Interviewer: How does an antibody grip a surface where charged arginines and aspartates lie among greasy valines and exposed strand backbone? That is the problem at this site on ribonuclease P protein component 1, from the Asgard archaea.

The target sequence is: MTITPRNLIGHELVGLKAHVCDSRDPTLICRSGKIIGESKEMITLDTDTGNVLLPKSVCVFDITLPDRTVVRVDGEYLQGRPEDRLKKRLSRRW

The starting antibody Fv is: VH: EVQLVQSGAEVKKPGASVKVSCKASGYTFTDYAIHWVRQAPGQGLEWIGYINPANGFKTYRRKFQGRVTMTADTSTSTVYMELSSLRSEDTAVYYCAREQRYFRRYYYFDYWGQGTLVTVSS VL: DVQVTQSPSSLSASVGDRVTITCRSSQSIDFSFFINGLSWYLHKPGKAPQLLIYEISNRYSGVPDRFSGSGSGTDFTLTISSLQPEDFATYYCQQLFPSTWTFGQGTKVEIK

Predicted structure:
Amino acid sequence: MTITPRNLIGHELVGLKAHVCDSRDPTLICRSGKIIGESKEMITLDTDTGNVLLPKSVCVFDITLPDRTVVRVDGEYLQGRPEDRLKKRLSRRW
Amino acid sequence: EVQLVQSGAEVKKPGASVKVSCKASGYTFTDYAIHWVRQAPGQGLEWIGYINPANGFKTYRRKFQGRVTMTADTSTSTVYMELSSLRSEDTAVYYCAREQRYFRRYYYFDYWGQGTLVTVSS
Amino acid sequence: DVQVTQSPSSLSASVGDRVTITCRSSQSIDFSFFINGLSWYLHKPGKAPQLLIYEISNRYSGVPDRFSGSGSGTDFTLTISSLQPEDFATYYCQQLFPSTWTFGQGTKVEIK
Repeated sequence: MTITPRNLIGHELVGLKAHVCDSRDPTLICRSGKIIGESKEMITLDTDTGNVLLPKSVCVFDITLPDRTVVRVDGEYLQGRPEDRLKKRLSRRW
Repeated sequence: EVQLVQSGAEVKKPGASVKVSCKASGYTFTDYAIHWVRQAPGQGLEWIGYINPANGFKTYRRKFQGRVTMTADTSTSTVYMELSSLRSEDTAVYYCAREQRYFRRYYYFDYWGQGTLVTVSS
Repeated sequence: DVQVTQSPSSLSASVGDRVTITCRSSQSIDFSFFINGLSWYLHKPGKAPQLLIYEISNRYSGVPDRFSGSGSGTDFTLTISSLQPEDFATYYCQQLFPSTWTFGQGTKVEIK
């Protein structure tokens, strides 16, 4: 399935490039690199200065898709596994 | 006082390139992204892309990919936008604008440059 | 592809008139999980655009009380309760969605 802005929340994030454009923790702003790991609540980013562990809930990400499209996503909507994020999205619409 | 001051008007021939500058003052340059927006004669505003001066992260609207390059010089607090392979339809006033952000809510352009007219004619 | 459509494209009005401009996104609510800020700008020829309203209904610093914004979902409105001479301009709504900052085509408010 091709990754698009519409299906990103249901897609695994490992392999995508991410840039932290905003965060409650100012020290995380402008962290940028390839996503190399993902847990329920964290993203591991491979940056120029080493691996950085990012709490999803405190970050807003600019995520680069394979077609070079960049999508700004609130990290709160990226919490959990892809299938669980899809359930969460459907629940919030109700 | 926040100010964004742009370079002067340019006249170019089709196929040339133009480089417009936007010098920021009155705030911490690396704390805010700078966007570029243009307005062709008789048209509305069109977003081109942005650059984050802190780390050089940038993204461009798809239609400009391959023709636009944005750079930042932190020593002079200046952002540049270069548009190549100019066509007559690139004739427009080009604006730089600062993106204010407020976590999870407020992503708007609070300060704008005065605009730079770029005219492409044979 | 997301389009943002303003209505009307232009209008003629007199000082003191109530003016209403609408902004509608062409895309459905299924983009609701993305950052979705809606702002309104005023633009006069030869001048830089000026921010009026951010996040639907918040007036930017120094913006007069006659300007108000409202809306939800895909439909948003800018209202000028009593038009003043300095309000004759083109108004733009702007929306981040999903990967681009998209402006409406503009609404020109002209003196009658």

Designer: Every structure and binding effect here is computed by a predictive model rather than measured. H: and L: mark the binder's heavy and light chains, and target residues have no prefix. Numbering runs sequentially along each chain. Each design is compared with the baseline, the best one so far.

Interviewer: What happens with H:E99D and H:F103N?

Designer: H:E99 forms a salt bridge with R72, while H:F103 lies against D22, S23, R24, V58 and V60. The design is predicted to bind far more weakly and is dropped. No reliable pose emerges. Shortening the acid or removing the ring could each be responsible.

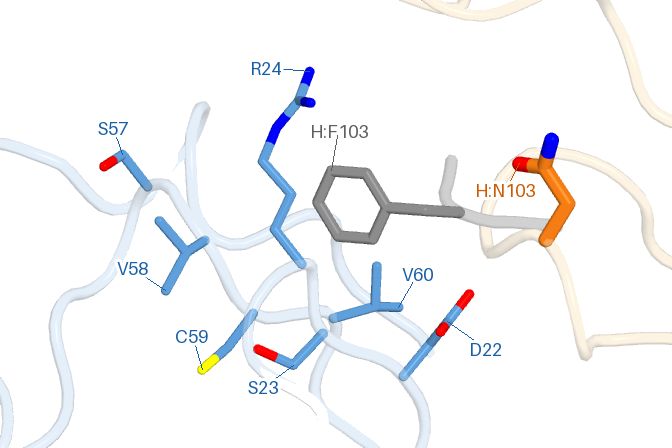
H:F103N, laid onto the earlier design's pose near D22, R24, V58 and V60, with the old side chain gray, the new one orange and target residues blue. Here and below, any dashes link polar atoms that lie close in one sampled model; the text follows the consensus of the predictions, so the two can differ.

Interviewer: And H:N55D with L:S32K?

Designer: H:N55 hydrogen-bonds to H19 and the C30 backbone, and L:S32 has no lasting contact. This pair is predicted to bind more tightly and becomes the baseline. The aspartate keeps the H19 bond, the lysine reaches Y77, and neighboring L:F33 gains a backbone hydrogen bond with D74. Lysine's long chain may supply useful packing, though neither substitution is isolated.

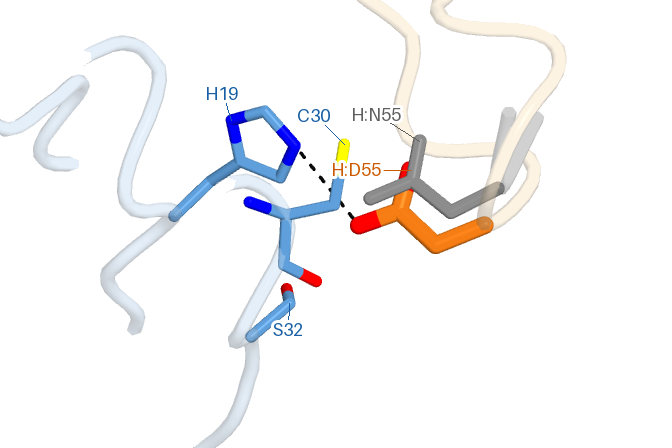
H:N55D beside H19, C30 and S32.

Interviewer: What about H:T59A with L:W101Y?

Designer: H:T59 rests on V70 and L:W101 on R72. Predicted binding is about the same, so the baseline stands. Alanine still touches V70 and tyrosine hydrogen-bonds to R72, perhaps an even trade.

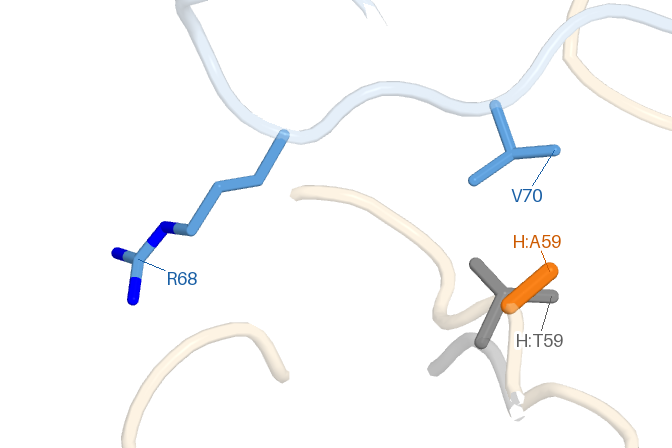
H:T59A near R68 and V70.

Interviewer: How does L:F34L fare?

Designer: L:F34, in the first light-chain loop, contacts P5, V71 and V73. With leucine the design is predicted to bind more tightly, and the substitution is kept. Leucine touches only P5, but L:F31 now meets R6, and H:R101 no longer crowds the like-charged R72. A smaller side chain may let the interface settle better.

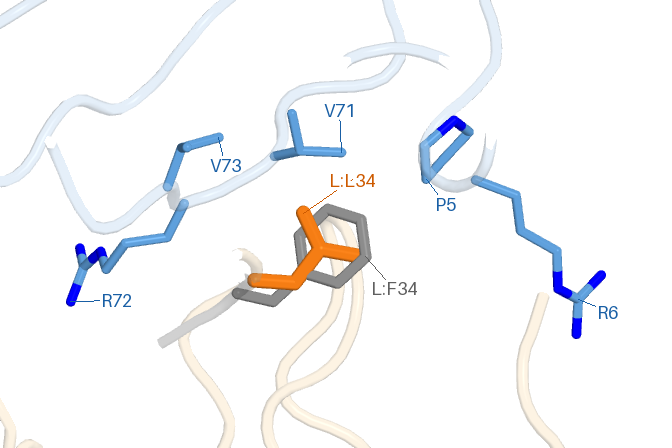
L:F34L among P5, R6, V71 and V73.

Interviewer: And H:E99Y with H:R104N?

Designer: Both sit in the third heavy-chain loop. H:E99 pairs with R72, while H:R104 pairs with D74 and E76 and bonds to the S57 backbone. Predicted binding is far weaker, so both are discarded. The model cannot place this binder convincingly, plausibly because neutral residues cannot replace those salt bridges.

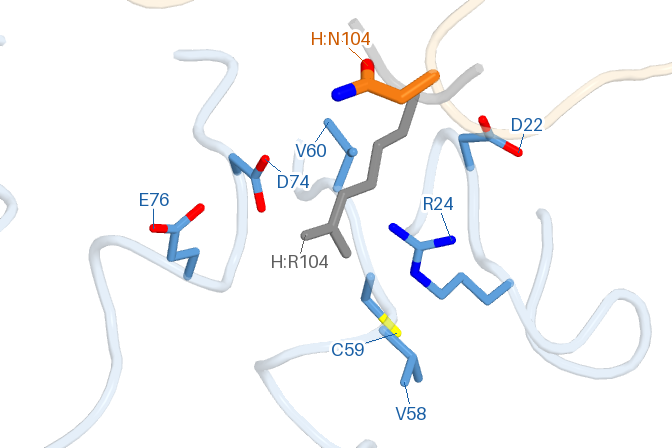
H:R104N near D22, R24, D74 and E76.

Interviewer: What does L:F97W do?

Designer: L:F97, in the third light-chain loop, makes no consistent target contact. The variant is predicted to bind more weakly, so phenylalanine stays. Tryptophan finds no regular partner either, and the contacts do not explain the loss.

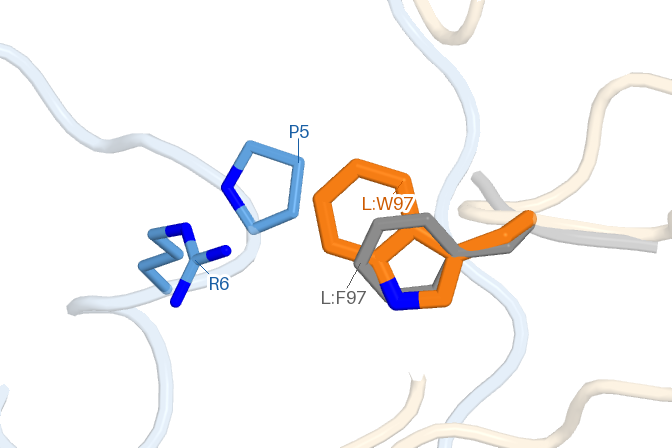
L:F97W with target residues P5 and R6.

Interviewer: And H:N52H?

Designer: H:N52, in the second heavy-chain loop, touches and hydrogen-bonds to H19. The prediction is essentially unchanged, and asparagine remains. Histidine lies against H19 and C30 without that bond, so added packing may offset the loss.

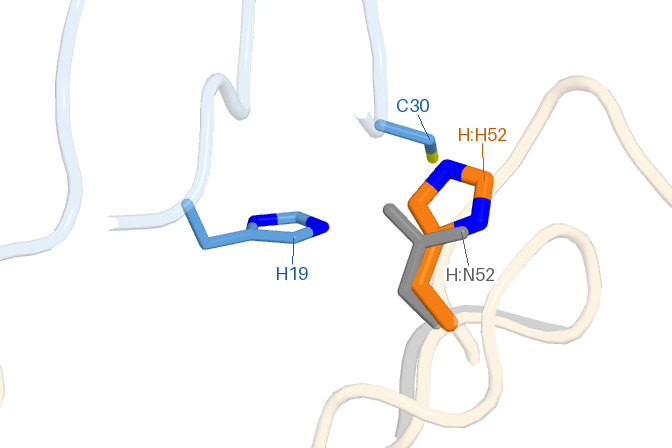
H:N52H beside H19 and C30.

Interviewer: What about H:F57M with L:L34V?

Designer: H:F57 covers K17, H19 and D62, and L:L34 touches P5. Together the substitutions are predicted to weaken binding, and neither is kept. Methionine retains only H19, valine meets V71 instead of P5, and H:D55 leaves C30. Losing the broad ring may cost coverage, but valine could contribute too.

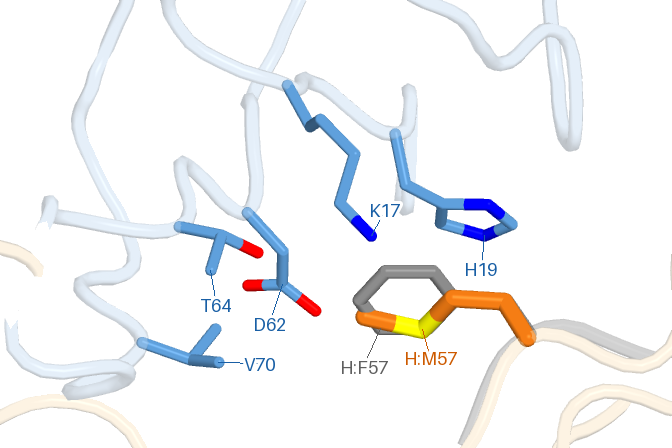
H:F57M near K17, H19, D62 and V70.

Interviewer: How about L:Q27E?

Designer: L:Q27 only grazes R6. The glutamate version is predicted to bind more weakly and is set aside. It does form a salt bridge with R6, but H:R104 loses its bridge to E76 and H:Y107 its packing against D22. The local gain may come at the expense of fit elsewhere.

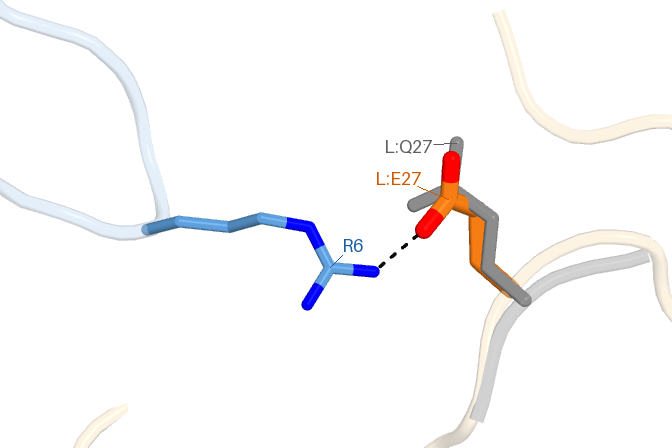
L:Q27E beside R6.

Interviewer: What happens with H:N52Y?

Designer: The baseline's asparagine contacts just H19. Tyrosine is predicted to make the design bind more tightly and joins the baseline. Its ring spans H19, C21 and C30, and it hydrogen-bonds to the C21 backbone. Reaching C21, which histidine does not, is a likely advantage.

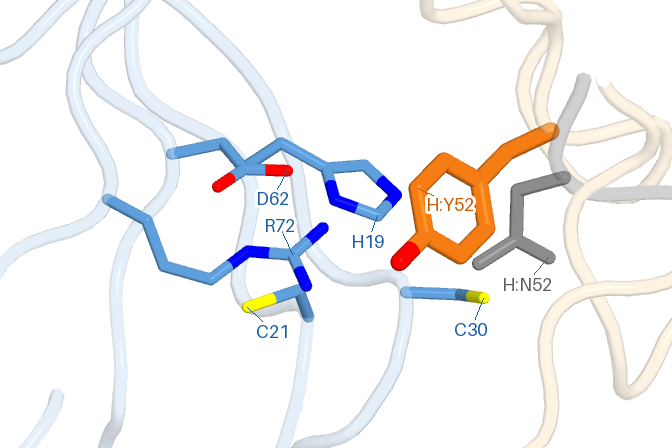
H:N52Y among H19, C21 and C30.

Interviewer: And L:S99A?

Designer: L:S99, in the third light-chain loop, brushes T69 and V70. Tighter binding is predicted, and alanine is carried forward. It nestles against V70 and V71, and its backbone hydrogen-bonds with that of V70. Shedding a polar hydroxyl beside two valines probably lets the loop approach this strand.

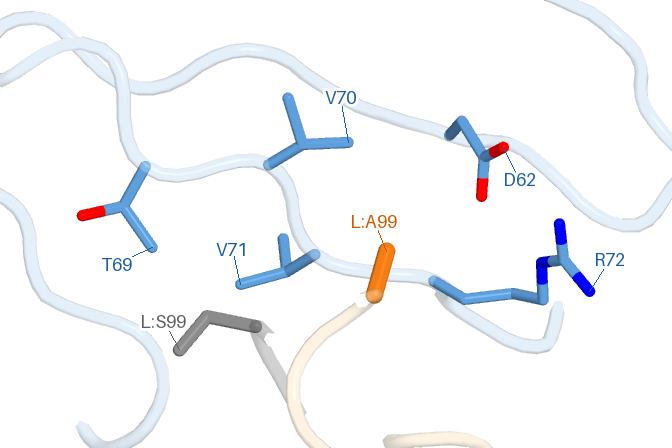
L:S99A near T69, V70 and V71.

Interviewer: What about L:F33E with L:P98W?

Designer: L:F33 lies against I9 and Y77 and bonds backbone to backbone with D74, while L:P98 touches V71. This design is predicted to bind more weakly and is dropped. Glutamate keeps those contacts and adds a salt bridge to R89, and tryptophan meets P5 instead of V71. However, L:K32 leaves Y77, and L:A99 loses its bond to V70. Replacing the rigid proline next to that alanine may unsettle the loop, although the two effects cannot be separated.

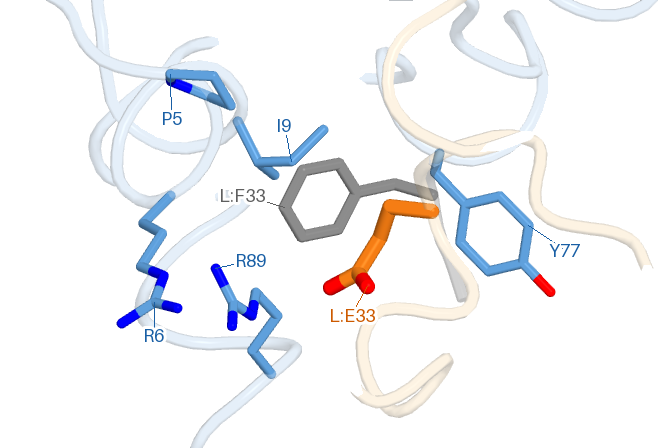
L:F33E near I9, Y77 and R89.

Interviewer: How does H:Y52F compare?

Designer: H:Y52 covers H19, C21 and C30 and bonds to the C21 backbone. Predicted binding holds level, so tyrosine stays. Phenylalanine keeps the packing without the bond, suggesting that the ring matters more than the hydroxyl.

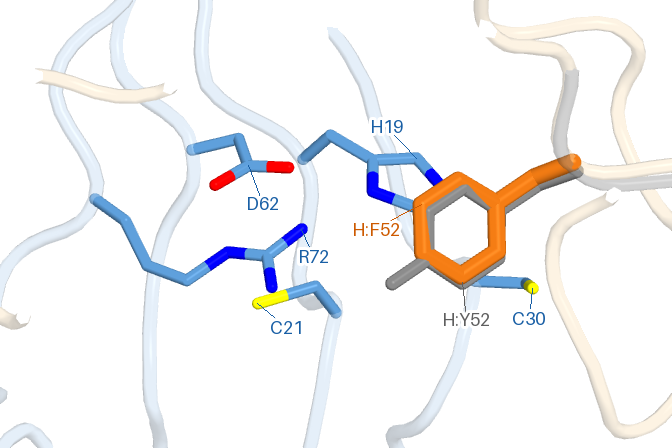
H:Y52F among H19, C21 and C30.

Interviewer: And H:D55L with H:E99D?

Designer: H:D55 bonds to H19 and touches C30, and H:E99 pairs with R72. The result is predicted to bind far more weakly and is discarded, with no dependable pose to inspect. Leucine's side chain cannot hydrogen-bond, and aspartate may fall short of R72. All three severe losses so far alter H:E99, which implicates it, though always alongside another substitution.

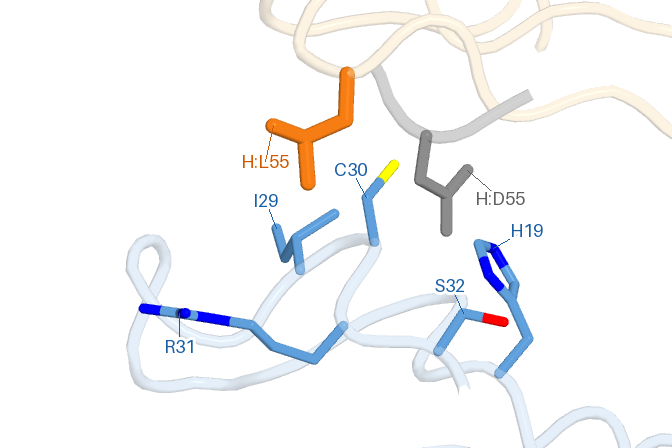
H:D55L near H19, C30 and S32.

Interviewer: What does L:F33Y do?

Designer: L:F33 has its contacts with I9, Y77 and the D74 backbone. The design is predicted to bind about as tightly, leaving the baseline alone. Tyrosine adds L8 and W94 and bonds to the backbones of P5 and R6, but H:Y52 loses its C21 bond and L:F31 leaves R89. The cost of pulling a hydroxyl out of water may help cancel the gains.

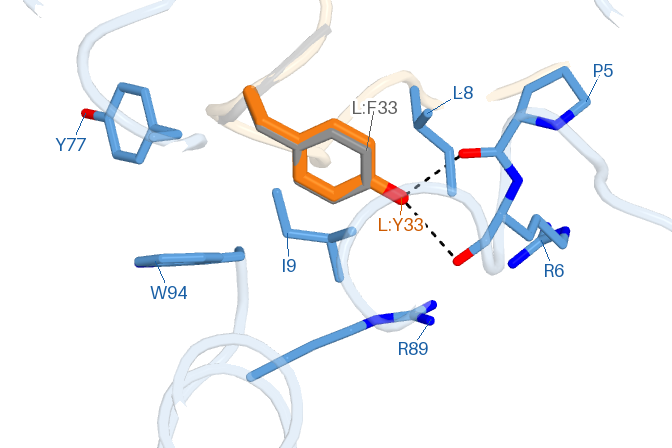
L:F33Y among P5, R6, I9, Y77 and W94.

Interviewer: And L:F33L?

Designer: It replaces the same ring against I9 and Y77. Again the prediction is level, and phenylalanine stays. Leucine keeps both contacts and the D74 bond, and adds V73 and L78. This spot seems to accept a sizable hydrophobic group, aromatic or not.

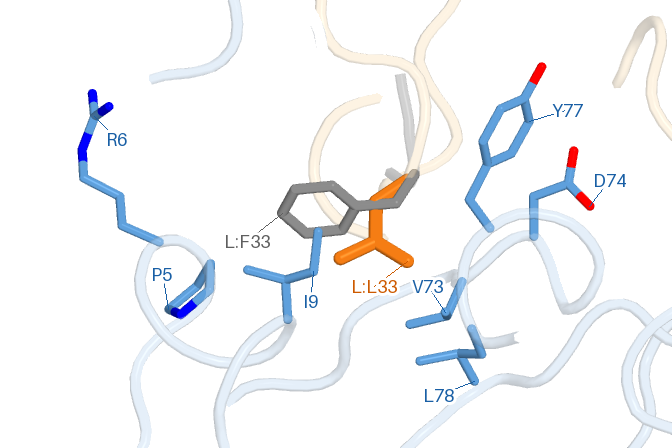
L:F33L among I9, V73, D74, Y77 and L78.

Interviewer: What about H:A54G with L:T100Q?

Designer: H:A54 rests against C30, while L:T100 has no regular target partner. The pair is predicted to bind more tightly and becomes the baseline. Glycine only skims C30, glutamine finds no steady partner, and L:F33 gains contact with R6. These contacts explain little. Loop shape may be involved, and neither substitution can take sole credit.

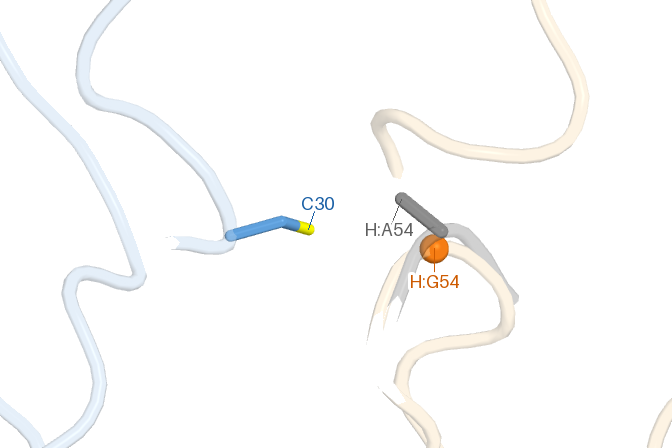
H:A54G beside C30.

Interviewer: And H:Y52H with L:K32G?

Designer: H:Y52 spans H19, C21 and C30, and L:K32 lies along Y77 and W94. Weaker binding is predicted, so the baseline holds. Histidine loses C21, glycine scarcely reaches Y77, and the bond between L:A99 and V70 disappears. Reduced packing at either position could account for it.

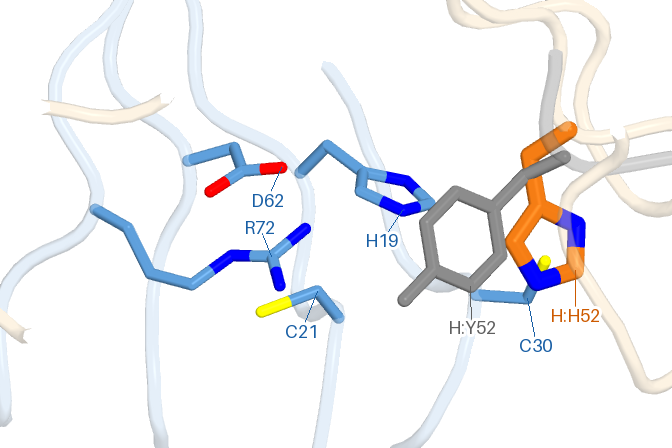
H:Y52H near H19, C21 and C30.

Interviewer: Which design is best overall?

Designer: The one carrying H:N52Y, H:A54G, H:N55D, L:S32K, L:F34L, L:S99A and L:T100Q. It is predicted to bind far more tightly than the start, with a confidently modelled interface.

Its sequence is: VH: EVQLVQSGAEVKKPGASVKVSCKASGYTFTDYAIHWVRQAPGQGLEWIGYIYPGDGFKTYRRKFQGRVTMTADTSTSTVYMELSSLRSEDTAVYYCAREQRYFRRYYYFDYWGQGTLVTVSS VL: DVQVTQSPSSLSASVGDRVTITCRSSQSIDFKFLINGLSWYLHKPGKAPQLLIYEISNRYSGVPDRFSGSGSGTDFTLTISSLQPEDFATYYCQQLFPAQWTFGQGTKVEIK

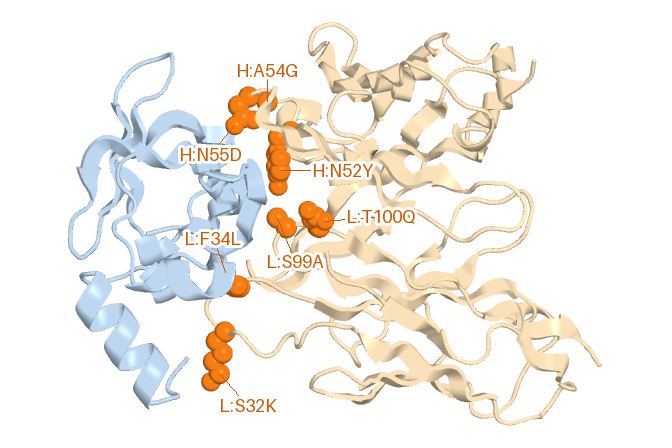
The whole final complex, with the target pale blue, the binder pale orange and side chains that differ from the start as orange spheres.

Interviewer: So what does this target want from a binder?

Designer: On the heavy chain, the predictions favor glutamate at H:99 facing R72, with H:R101 and H:Y107 engaging D22. Around H19, they favor a six-membered aromatic ring at H:52 that reaches C21. Less certainly, since the evidence comes from paired substitutions, they favor a hydrogen-bonding residue at H:55 and phenylalanine at H:57.

On the light chain, they favor leucine at L:34 beside P5, and alanine at L:99, whose backbone pairs with V70. Phenylalanine, tyrosine and leucine all serve at L:33 against I9 and Y77, and a long side chain at L:32 may help cover Y77.

They argue against altering H:E99, enlarging L:F97, or disturbing the backbone bond to V70. They also caution against adding an acid merely because an arginine is near: the designs gaining salt bridges to R6 or R89 lose contacts elsewhere and are predicted to bind more weakly.